The target was a cyclin from the fabid group of plants, a member of a protein family known for regulating cyclin-dependent kinases. The site addressed by the binder was a largely helical surface, where exposed hydrophobic side chains lay among charged and polar ones.

Target sequence: MGDVAETPVLKLCSILERSILKNEKLLLSGGKYDPVTIFHGSKAPNMSVTQYMDRIFKYSNCSPSCFFIAHIYMERFFHKNGGYLTSFNAHRLLITSIMVAAKFLDDKYYSNAYFAKVGGVSTEEMNRMEIEFLFNLEFKLFVTTELFLKYCEKLDRTV

The binder was a 122-residue nanobody, which began as: DVQLVESGGGLVQPGGSLRLSCAASGRTSSINAMGWFRQAPGKEREFIGAIYWSTDDKYYALSEKGRFTISRDNSKNTLYLQMNSLRPEDTAVYYCAAATSSSDGSYGTGYWGQGTLVTVSS

This is the structural model for those sequences.
Amino acid sequence: MGDVAETPVLKLCSILERSILKNEKLLLSGGKYDPVTIFHGSKAPNMSVTQYMDRIFKYSNCSPSCFFIAHIYMERFFHKNGGYLTSFNAHRLLITSIMVAAKFLDDKYYSNAYFAKVGGVSTEEMNRMEIEFLFNLEFKLFVTTELFLKYCEKLDRTV
Amino acid sequence: DVQLVESGGGLVQPGGSLRLSCAASGRTSSINAMGWFRQAPGKEREFIGAIYWSTDDKYYALSEKGRFTISRDNSKNTLYLQMNSLRPEDTAVYYCAAATSSSDGSYGTGYWGQGTLVTVSS
Repeated sequence: MGDVAETPVLKLCSILERSILKNEKLLLSGGKYDPVTIFHGSKAPNMSVTQYMDRIFKYSNCSPSCFFIAHIYMERFFHKNGGYLTSFNAHRLLITSIMVAAKFLDDKYYSNAYFAKVGGVSTEEMNRMEIEFLFNLEFKLFVTTELFLKYCEKLDRTV
Repeated sequence: DVQLVESGGGLVQPGGSLRLSCAASGRTSSINAMGWFRQAPGKEREFIGAIYWSTDDKYYALSEKGRFTISRDNSKNTLYLQMNSLRPEDTAVYYCAAATSSSDGSYGTGYWGQGTLVTVSS
């Protein structure tokens, strides 16, 4: 087992990297607005999304499903609120959505302080991001088996 | 379980002010944060803002223009929404919601009040 490169999560990392690249090209063309949120850092982090996901995978002890559910949560978040996944917000959205998924799905999970350490943010920042994420999702955290299977089919078709 | 009851809604003229309250009861020690939403007729529910219950840290939706202020009273387990300079487009049912935790720190589901109607009309 080792790192993210040996799991189905690797495909998710590729999808996220591609989505970021596409979105940043779109935003540079000047055709779209990307409102700044609590999830935006002042600059793009040095660590890639794949490296960041690997870090979370290694240290969070989350079940693998949490990563896929977190992606569904992020899709819901952007559908509800607008905006785009970019290098400026991806890290904060990922650590937040994965933590929320872990807390909802798993019987045992680490504290916000621990997730903050894994994610490279302060505990205060982690707490604020959690609350903003939950309220923007209106606490609609349940993902039906049908929806999850449809997500997995879509994921498999993306190569 | 947590129960939330909103009050303070009613009819108000454009330019007026209104203060909404949300009283929490039940397992209130489990509340981590509370917030306000609204839903205008025929529209999706809209986030207004929220407050951390332990630290009093507040945050508001990006669309919020500074006319609304969230506050709380820990001694009464009550969340407030002060609305100023009200406009007809603020007409909506306003909902209170609470985020809670279990004894092991896992999430409970979010709790919602029944809503209180605010009508802004001459």

All structures and effects on binding described here were inferred by computation, and none was measured. Residues are numbered sequentially along each chain, without an antibody numbering scheme.

In the starting model, the binder's Ala33, Phe37, Phe47 and Ala50 gathered around target Phe135. Tyr107, in the third binding loop (CDR3), lay among target Val100, Lys103, Phe104, Leu134 and Leu141 and hydrogen-bonded to Glu130. Each candidate was made from, and compared with, the best design so far, called the template.

The first candidate carried Ser106→Asn in CDR3, and predicted binding was essentially unchanged. Serine had rested against target Tyr109 and formed a backbone hydrogen bond with it. Asparagine only brushed that residue and target Lys103, Phe104 and Asp106, which suggested that the serine's contacts were dispensable in this setting. The starting design remained the template.

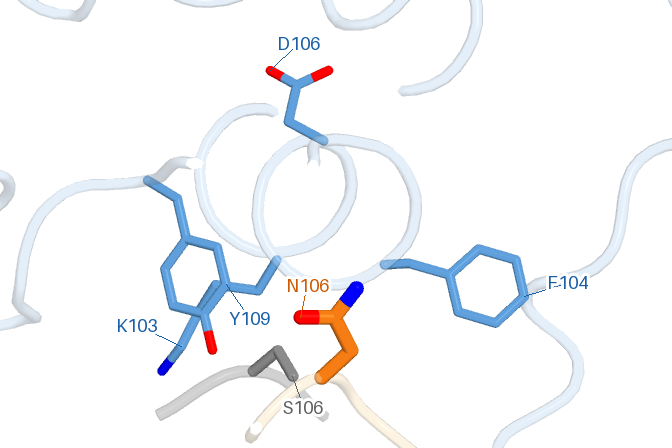
Ser106→Asn beside target Lys103, Phe104, Asp106 and Tyr109, with the old side chain gray, the new one orange and target residues blue, as in all close-ups. Only one of the repeated predictions is pictured each time, with dashes for its possible hydrogen bonds; the text counts only contacts that most of the models share.

With Gly110→Lys, also in CDR3, the modelled interaction got weaker. Glycine had made only glancing contact with target Phe139, and the lysine variant could not be placed reliably on the target. The loop may have needed the small size or backbone freedom of glycine, but there was no dependable structure to confirm this.

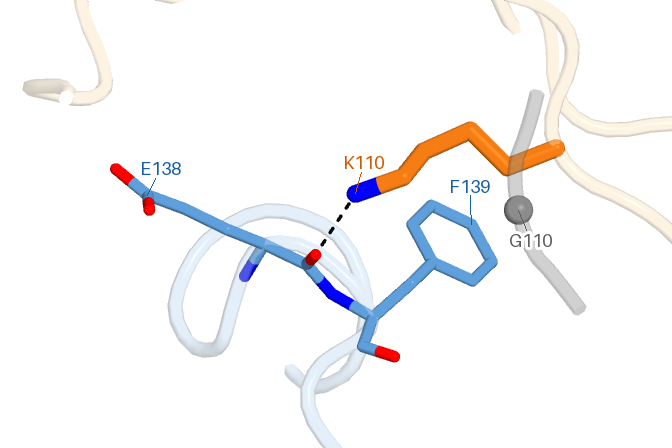
Gly110→Lys near target Glu138 and Phe139.

Tyr107→Met left predicted affinity about where it was. Methionine gave up the tyrosine's broad hydrophobic contact and its hydrogen bond to target Glu130, and merely grazed Phe104. The contacts did not explain why so substantial a loss cost so little. The template kept its tyrosine.

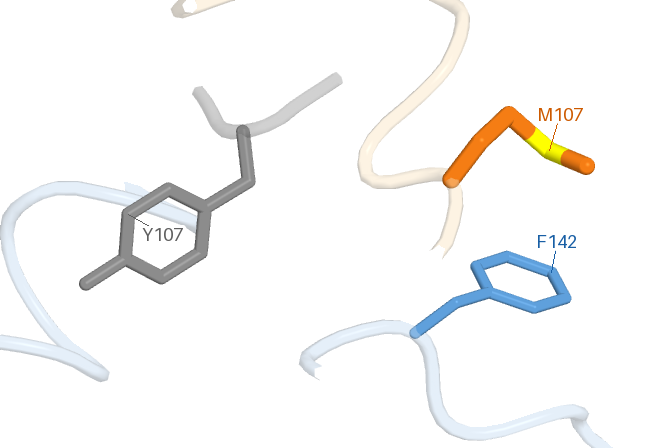
Tyr107→Met near target Phe142, with the old binder superimposed on the new pose.

The CDR3 replacement Gly105→Ser was expected to enhance affinity greatly. Glycine's backbone hydrogen bond to target Tyr109 disappeared, and serine found no lasting partner. Elsewhere, however, binder Ser102 came against target Lys103 and hydrogen-bonded to Tyr109, while binder Glu44 formed a salt bridge with target Lys80. Some packing against target Ile131 and Val100 was lost. Since serine restricts a backbone more than glycine does, it may have acted indirectly by reshaping the loop. This candidate became the template.

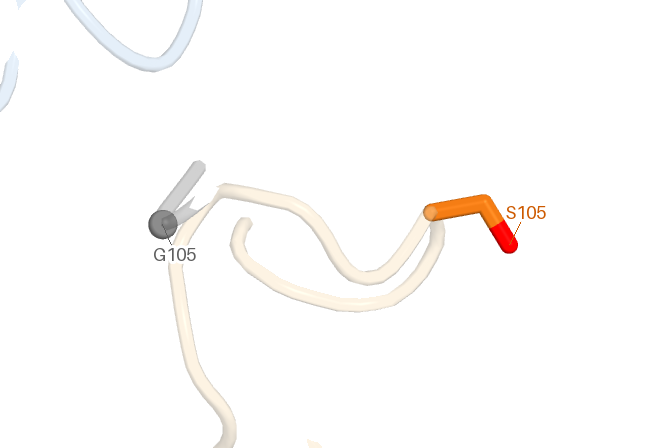
Gly105→Ser, with the old binder superimposed on the new pose and no target residue near enough to draw.

Gly108→Ala, further along CDR3, made the modelled interface deteriorate. Glycine had lightly touched target Phe104, Phe139, Lys140 and Leu141, whereas alanine retained only a faint contact with Phe139. Binder Ser102 also lost its hold on target Lys103 and Tyr109. Even an added methyl group apparently disturbed the loop, and the replacement was not kept.

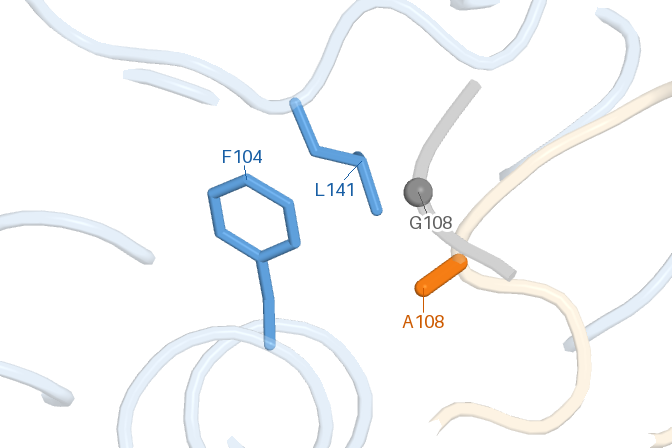
Gly108→Ala beside target Phe104 and Leu141.

The next candidate combined Asn32→Tyr in CDR1 with the reversion Ser105→Gly, and predicted binding was stronger. Asparagine had scarcely reached target Ile131, but the longer tyrosine lay against Glu130 and hydrogen-bonded to both Glu130 and Lys103. A tyrosine hydroxyl suits such a pair because it can donate to a carboxylate and accept from an ammonium group. Binder Gly105 regained its backbone bond to target Tyr109. The nanobody also shifted, losing the salt bridge to target Lys80 while its Tyr52 gained hydrogen bonds to target Glu130 and the backbone of Asn127.

This candidate became the template. It differed from the starting design only by Tyr32, so its predicted advantage over that design belonged to the tyrosine. Whether restoring glycine helped or hindered once Tyr32 was present was not tested.

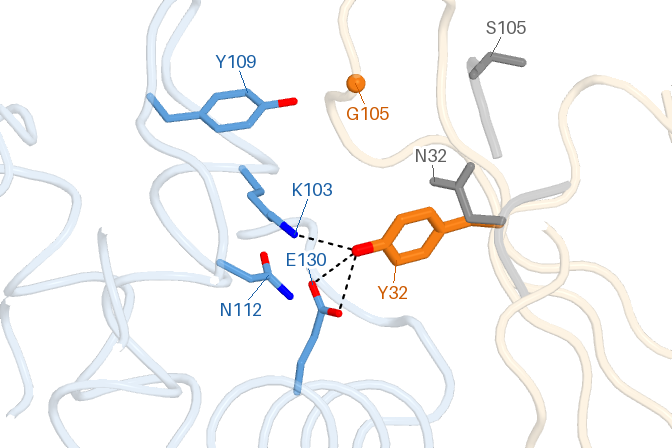
Asn32→Tyr and Ser105→Gly with target Lys103, Tyr109, Asn112 and Glu130, the old binder superimposed on the new pose.

Tyr52→Gly in CDR2 was expected to reduce affinity sharply. The tyrosine had lain against target Asn127 and Ile131 in addition to making its hydrogen bonds, and glycine offered no persistent contact in exchange. Binder Tyr32 also lost its bonds to target Lys103 and Glu130 and settled against Leu134, suggesting that the two tyrosines worked together around Glu130.

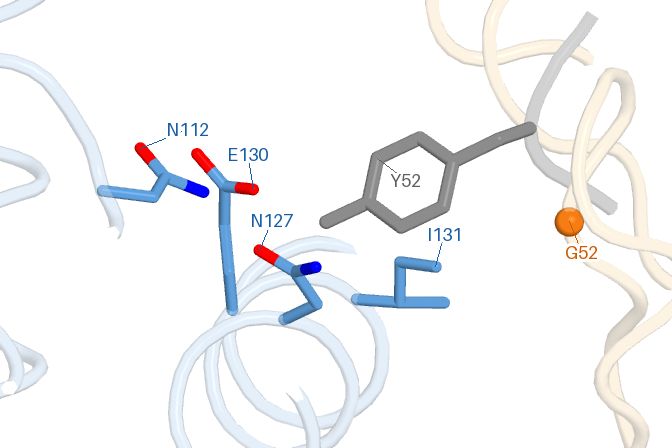
Tyr52→Gly with target Asn112, Asn127, Glu130 and Ile131.

After Tyr107→Gln, the modelled interaction got much weaker. In this template, the tyrosine occupied the hydrophobic patch around target Val100, Phe104 and Leu134, bonded to Glu130, and shared a backbone-to-backbone hydrogen bond with Lys103. Glutamine instead lay against target Phe104 and Phe142. The pose shifted, and binder Tyr32 lost its hydrogen bonds. A flexible polar amide was probably a poor substitute for the ring on this surface.

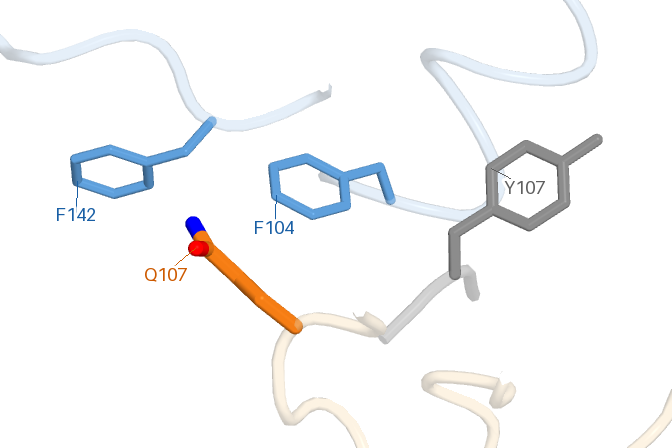
Tyr107→Gln near target Phe104 and Phe142, with the old binder superimposed on the new pose.

Predicted binding was far weaker with Tyr52→Leu. Leucine preserved hydrophobic contact with target Ile131 but lost the interactions with Asn127 and Glu130, and binder Tyr32 again let go of its polar partners. Taken with the glycine variant, this implied that hydrophobic contact alone was insufficient at position 52, where the ring's reach and its hydroxyl probably mattered.

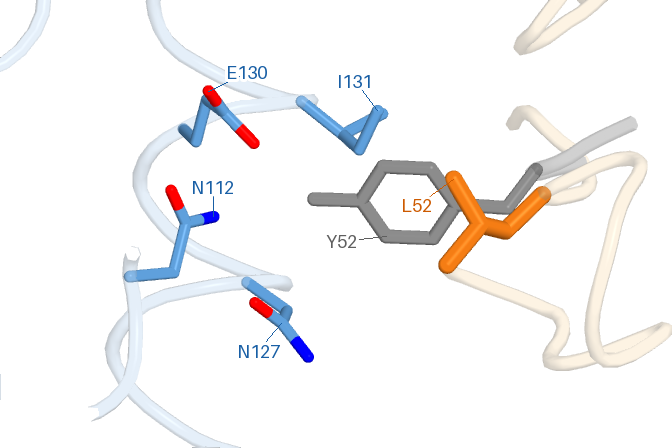
Tyr52→Leu with target Asn112, Asn127, Glu130 and Ile131.

Tyr107→Arg caused the modelled interface to deteriorate severely. Of the tyrosine's partners, arginine retained only target Phe104, and the hydrogen bonds of binder Tyr32 were lost as well. Although arginine might seem a natural match for target Glu130, no salt bridge appeared. Its charge may have been unwelcome among hydrophobic residues and beside target Lys103.

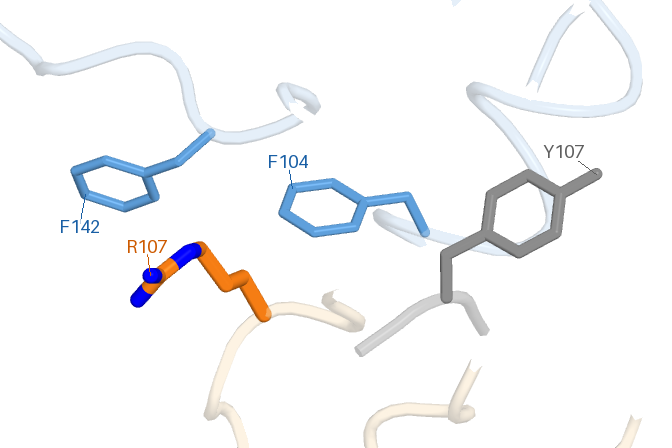
Tyr107→Arg near target Phe104 and Phe142, with the old binder superimposed on the new pose.

Ser106→Asn was then made in the Tyr32 template, where predicted binding was probably weaker. The serine's backbone bond to target Tyr109 gave way to hydrogen bonds with the target backbone at Lys103 and Asp106. Meanwhile, binder Tyr32 traded its bonds to target Lys103 and Glu130 for contact with Leu134. The starting design had no such tyrosine to disturb, which may be why it had tolerated the same replacement. Serine was retained.

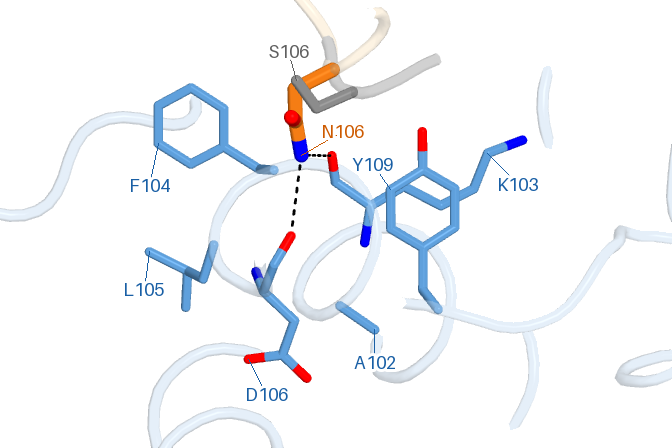
Ser106→Asn beside the target stretch from Ala102 to Asp106, together with Tyr109.

The CDR1 replacement Ala33→Lys was expected to reduce affinity greatly. Alanine's methyl group had sat against target Phe135, and with lysine no trustworthy arrangement of the complex emerged. A long, charged side chain plausibly could not fit this close hydrophobic contact, although that inference rested on the template's structure alone.

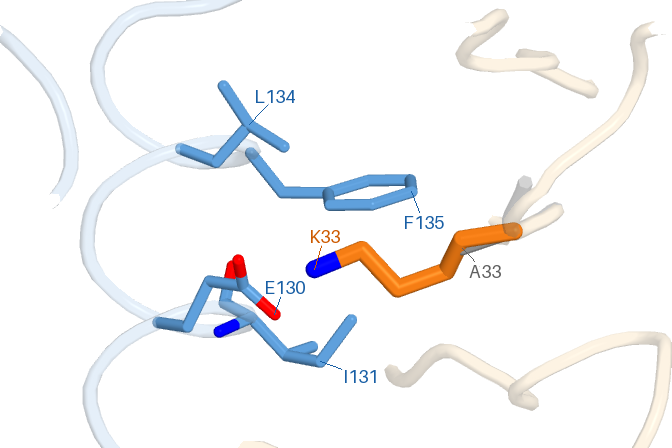
Ala33→Lys with target Glu130, Ile131, Leu134 and Phe135, the variant superimposed on the template's pose.

With Ser106→Asp, the modelled interaction became far weaker. The new aspartate lost the backbone bond to target Tyr109 and only skimmed the target's Lys103, Asp106 and Tyr109. As with asparagine in this template, the hydrogen bonds of binder Tyr32 disappeared. Repulsion from the target's own Asp106 may have made the acid more costly than the amide.

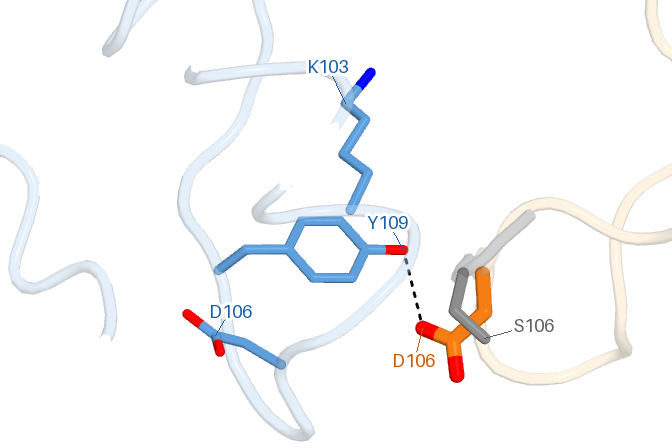
Binder Ser106→Asp beside target Lys103, Asp106 and Tyr109.

Another candidate paired Tyr107→Arg with Gly108→Leu, and predicted binding was much weaker. Arginine again kept only target Phe104. Leucine, replacing a glycine with no stable contact in this template, took over some of the tyrosine's former partners, namely target Lys103, Leu134 and Leu141. Binder Tyr59 lost its hydrogen bond to target Glu124. Partly refilling the hydrophobic patch thus did not rescue the arginine variant, though the effect of leucine alone remained unknown.

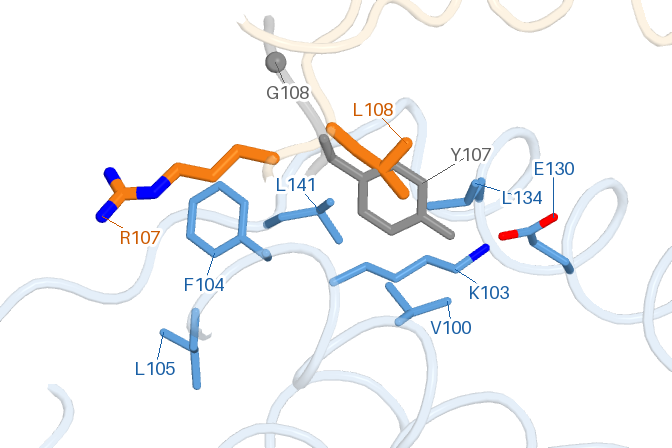
Tyr107→Arg and Gly108→Leu among target Val100, Lys103, Phe104, Glu130, Leu134 and Leu141.

Ala99→Ser, near the base of CDR3, improved the modelled interface. Serine lay against target Phe135 and Phe139 just as alanine had, and made no new hydrogen bond to the target, so the contacts did not account for the gain. Its hydroxyl may have influenced the loop's conformation while remaining small enough to fit beside the rings. The replacement was carried into the template.

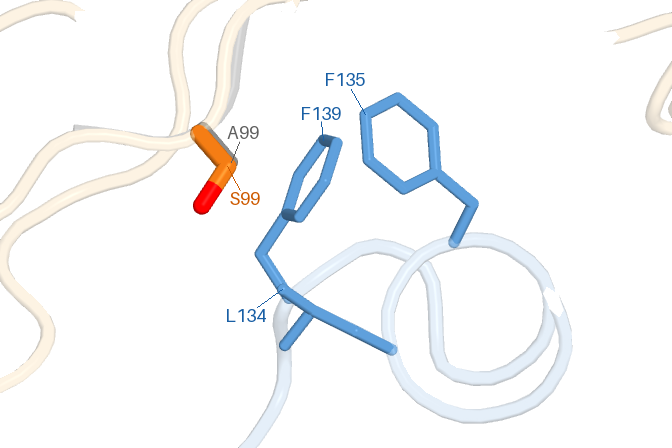
Ala99→Ser beside target Leu134, Phe135 and Phe139.

In the Ser99 template, Tyr107→Arg was expected to reduce affinity steeply. Arginine rested against target Phe104 and Phe142, giving up the rest of the tyrosine's hydrophobic contacts and its hydrogen bonds to Lys103 and Glu130. Binder Phe47 also parted from target Ile131. The charged side chain appeared no better suited to this patch than before.

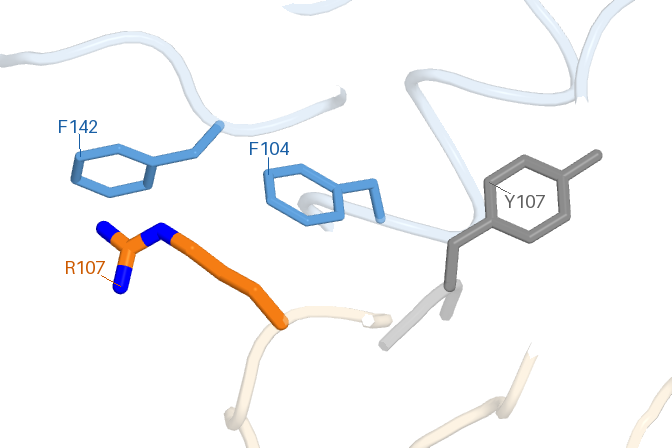
Tyr107→Arg in the Ser99 template near target Phe104 and Phe142, with the old binder superimposed on the new pose.

The best design overall carried Asn32→Tyr and Ala99→Ser, and its predicted binding was far stronger than that of the starting design. Its interface was modelled with confidence, and its sequence was: DVQLVESGGGLVQPGGSLRLSCAASGRTSSIYAMGWFRQAPGKEREFIGAIYWSTDDKYYALSEKGRFTISRDNSKNTLYLQMNSLRPEDTAVYYCAASTSSSDGSYGTGYWGQGTLVTVSS

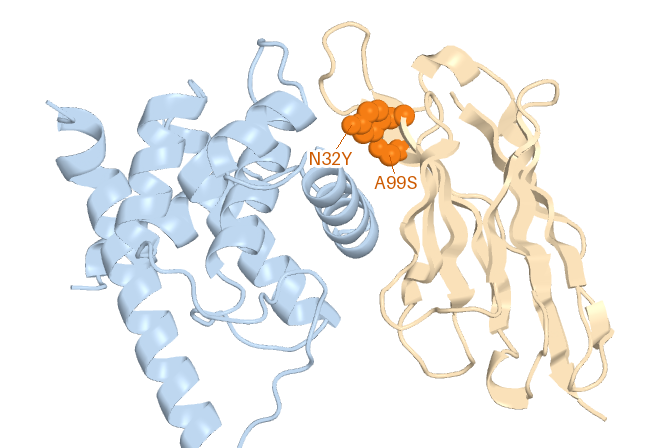
The whole final complex, with the target pale blue, the binder pale orange and the side chains that differ from the start shown as orange spheres.

For this target, the predictions favored a binder that covered the hydrophobic surface with small and aromatic side chains. Binder Ala33, Phe37, Phe47, Ala50 and Ser99 surrounded target Phe135, while binder Ala97, Ser99 and Trp112 met target Phe139. Where that surface adjoined charged residues, they favored tyrosine, which can both pack and hydrogen-bond. Binder Tyr32, Tyr52 and Tyr107 converged on target Glu130, with Tyr32 and Tyr107 also engaging target Lys103. Further polar contacts joined binder Tyr59 to target Glu124 and binder Arg45 to target Glu138, although neither position was varied.

The predictions argued against lysine at binder positions 33 and 110, glycine or leucine at 52, and glutamine or arginine at 107, where nonpolar methionine was tolerated in its only test, before Tyr32 was present. They preferred glycine to alanine at 108 and, alongside Tyr32, serine at 106 over aspartate and probably over asparagine. Serine at 105 was favored with Asn32 but was never combined with Tyr32. Many unfavorable replacements also cost Tyr32 its hydrogen bonds from a different loop, so the predictions favored leaving the whole network around target Lys103 and Glu130 intact.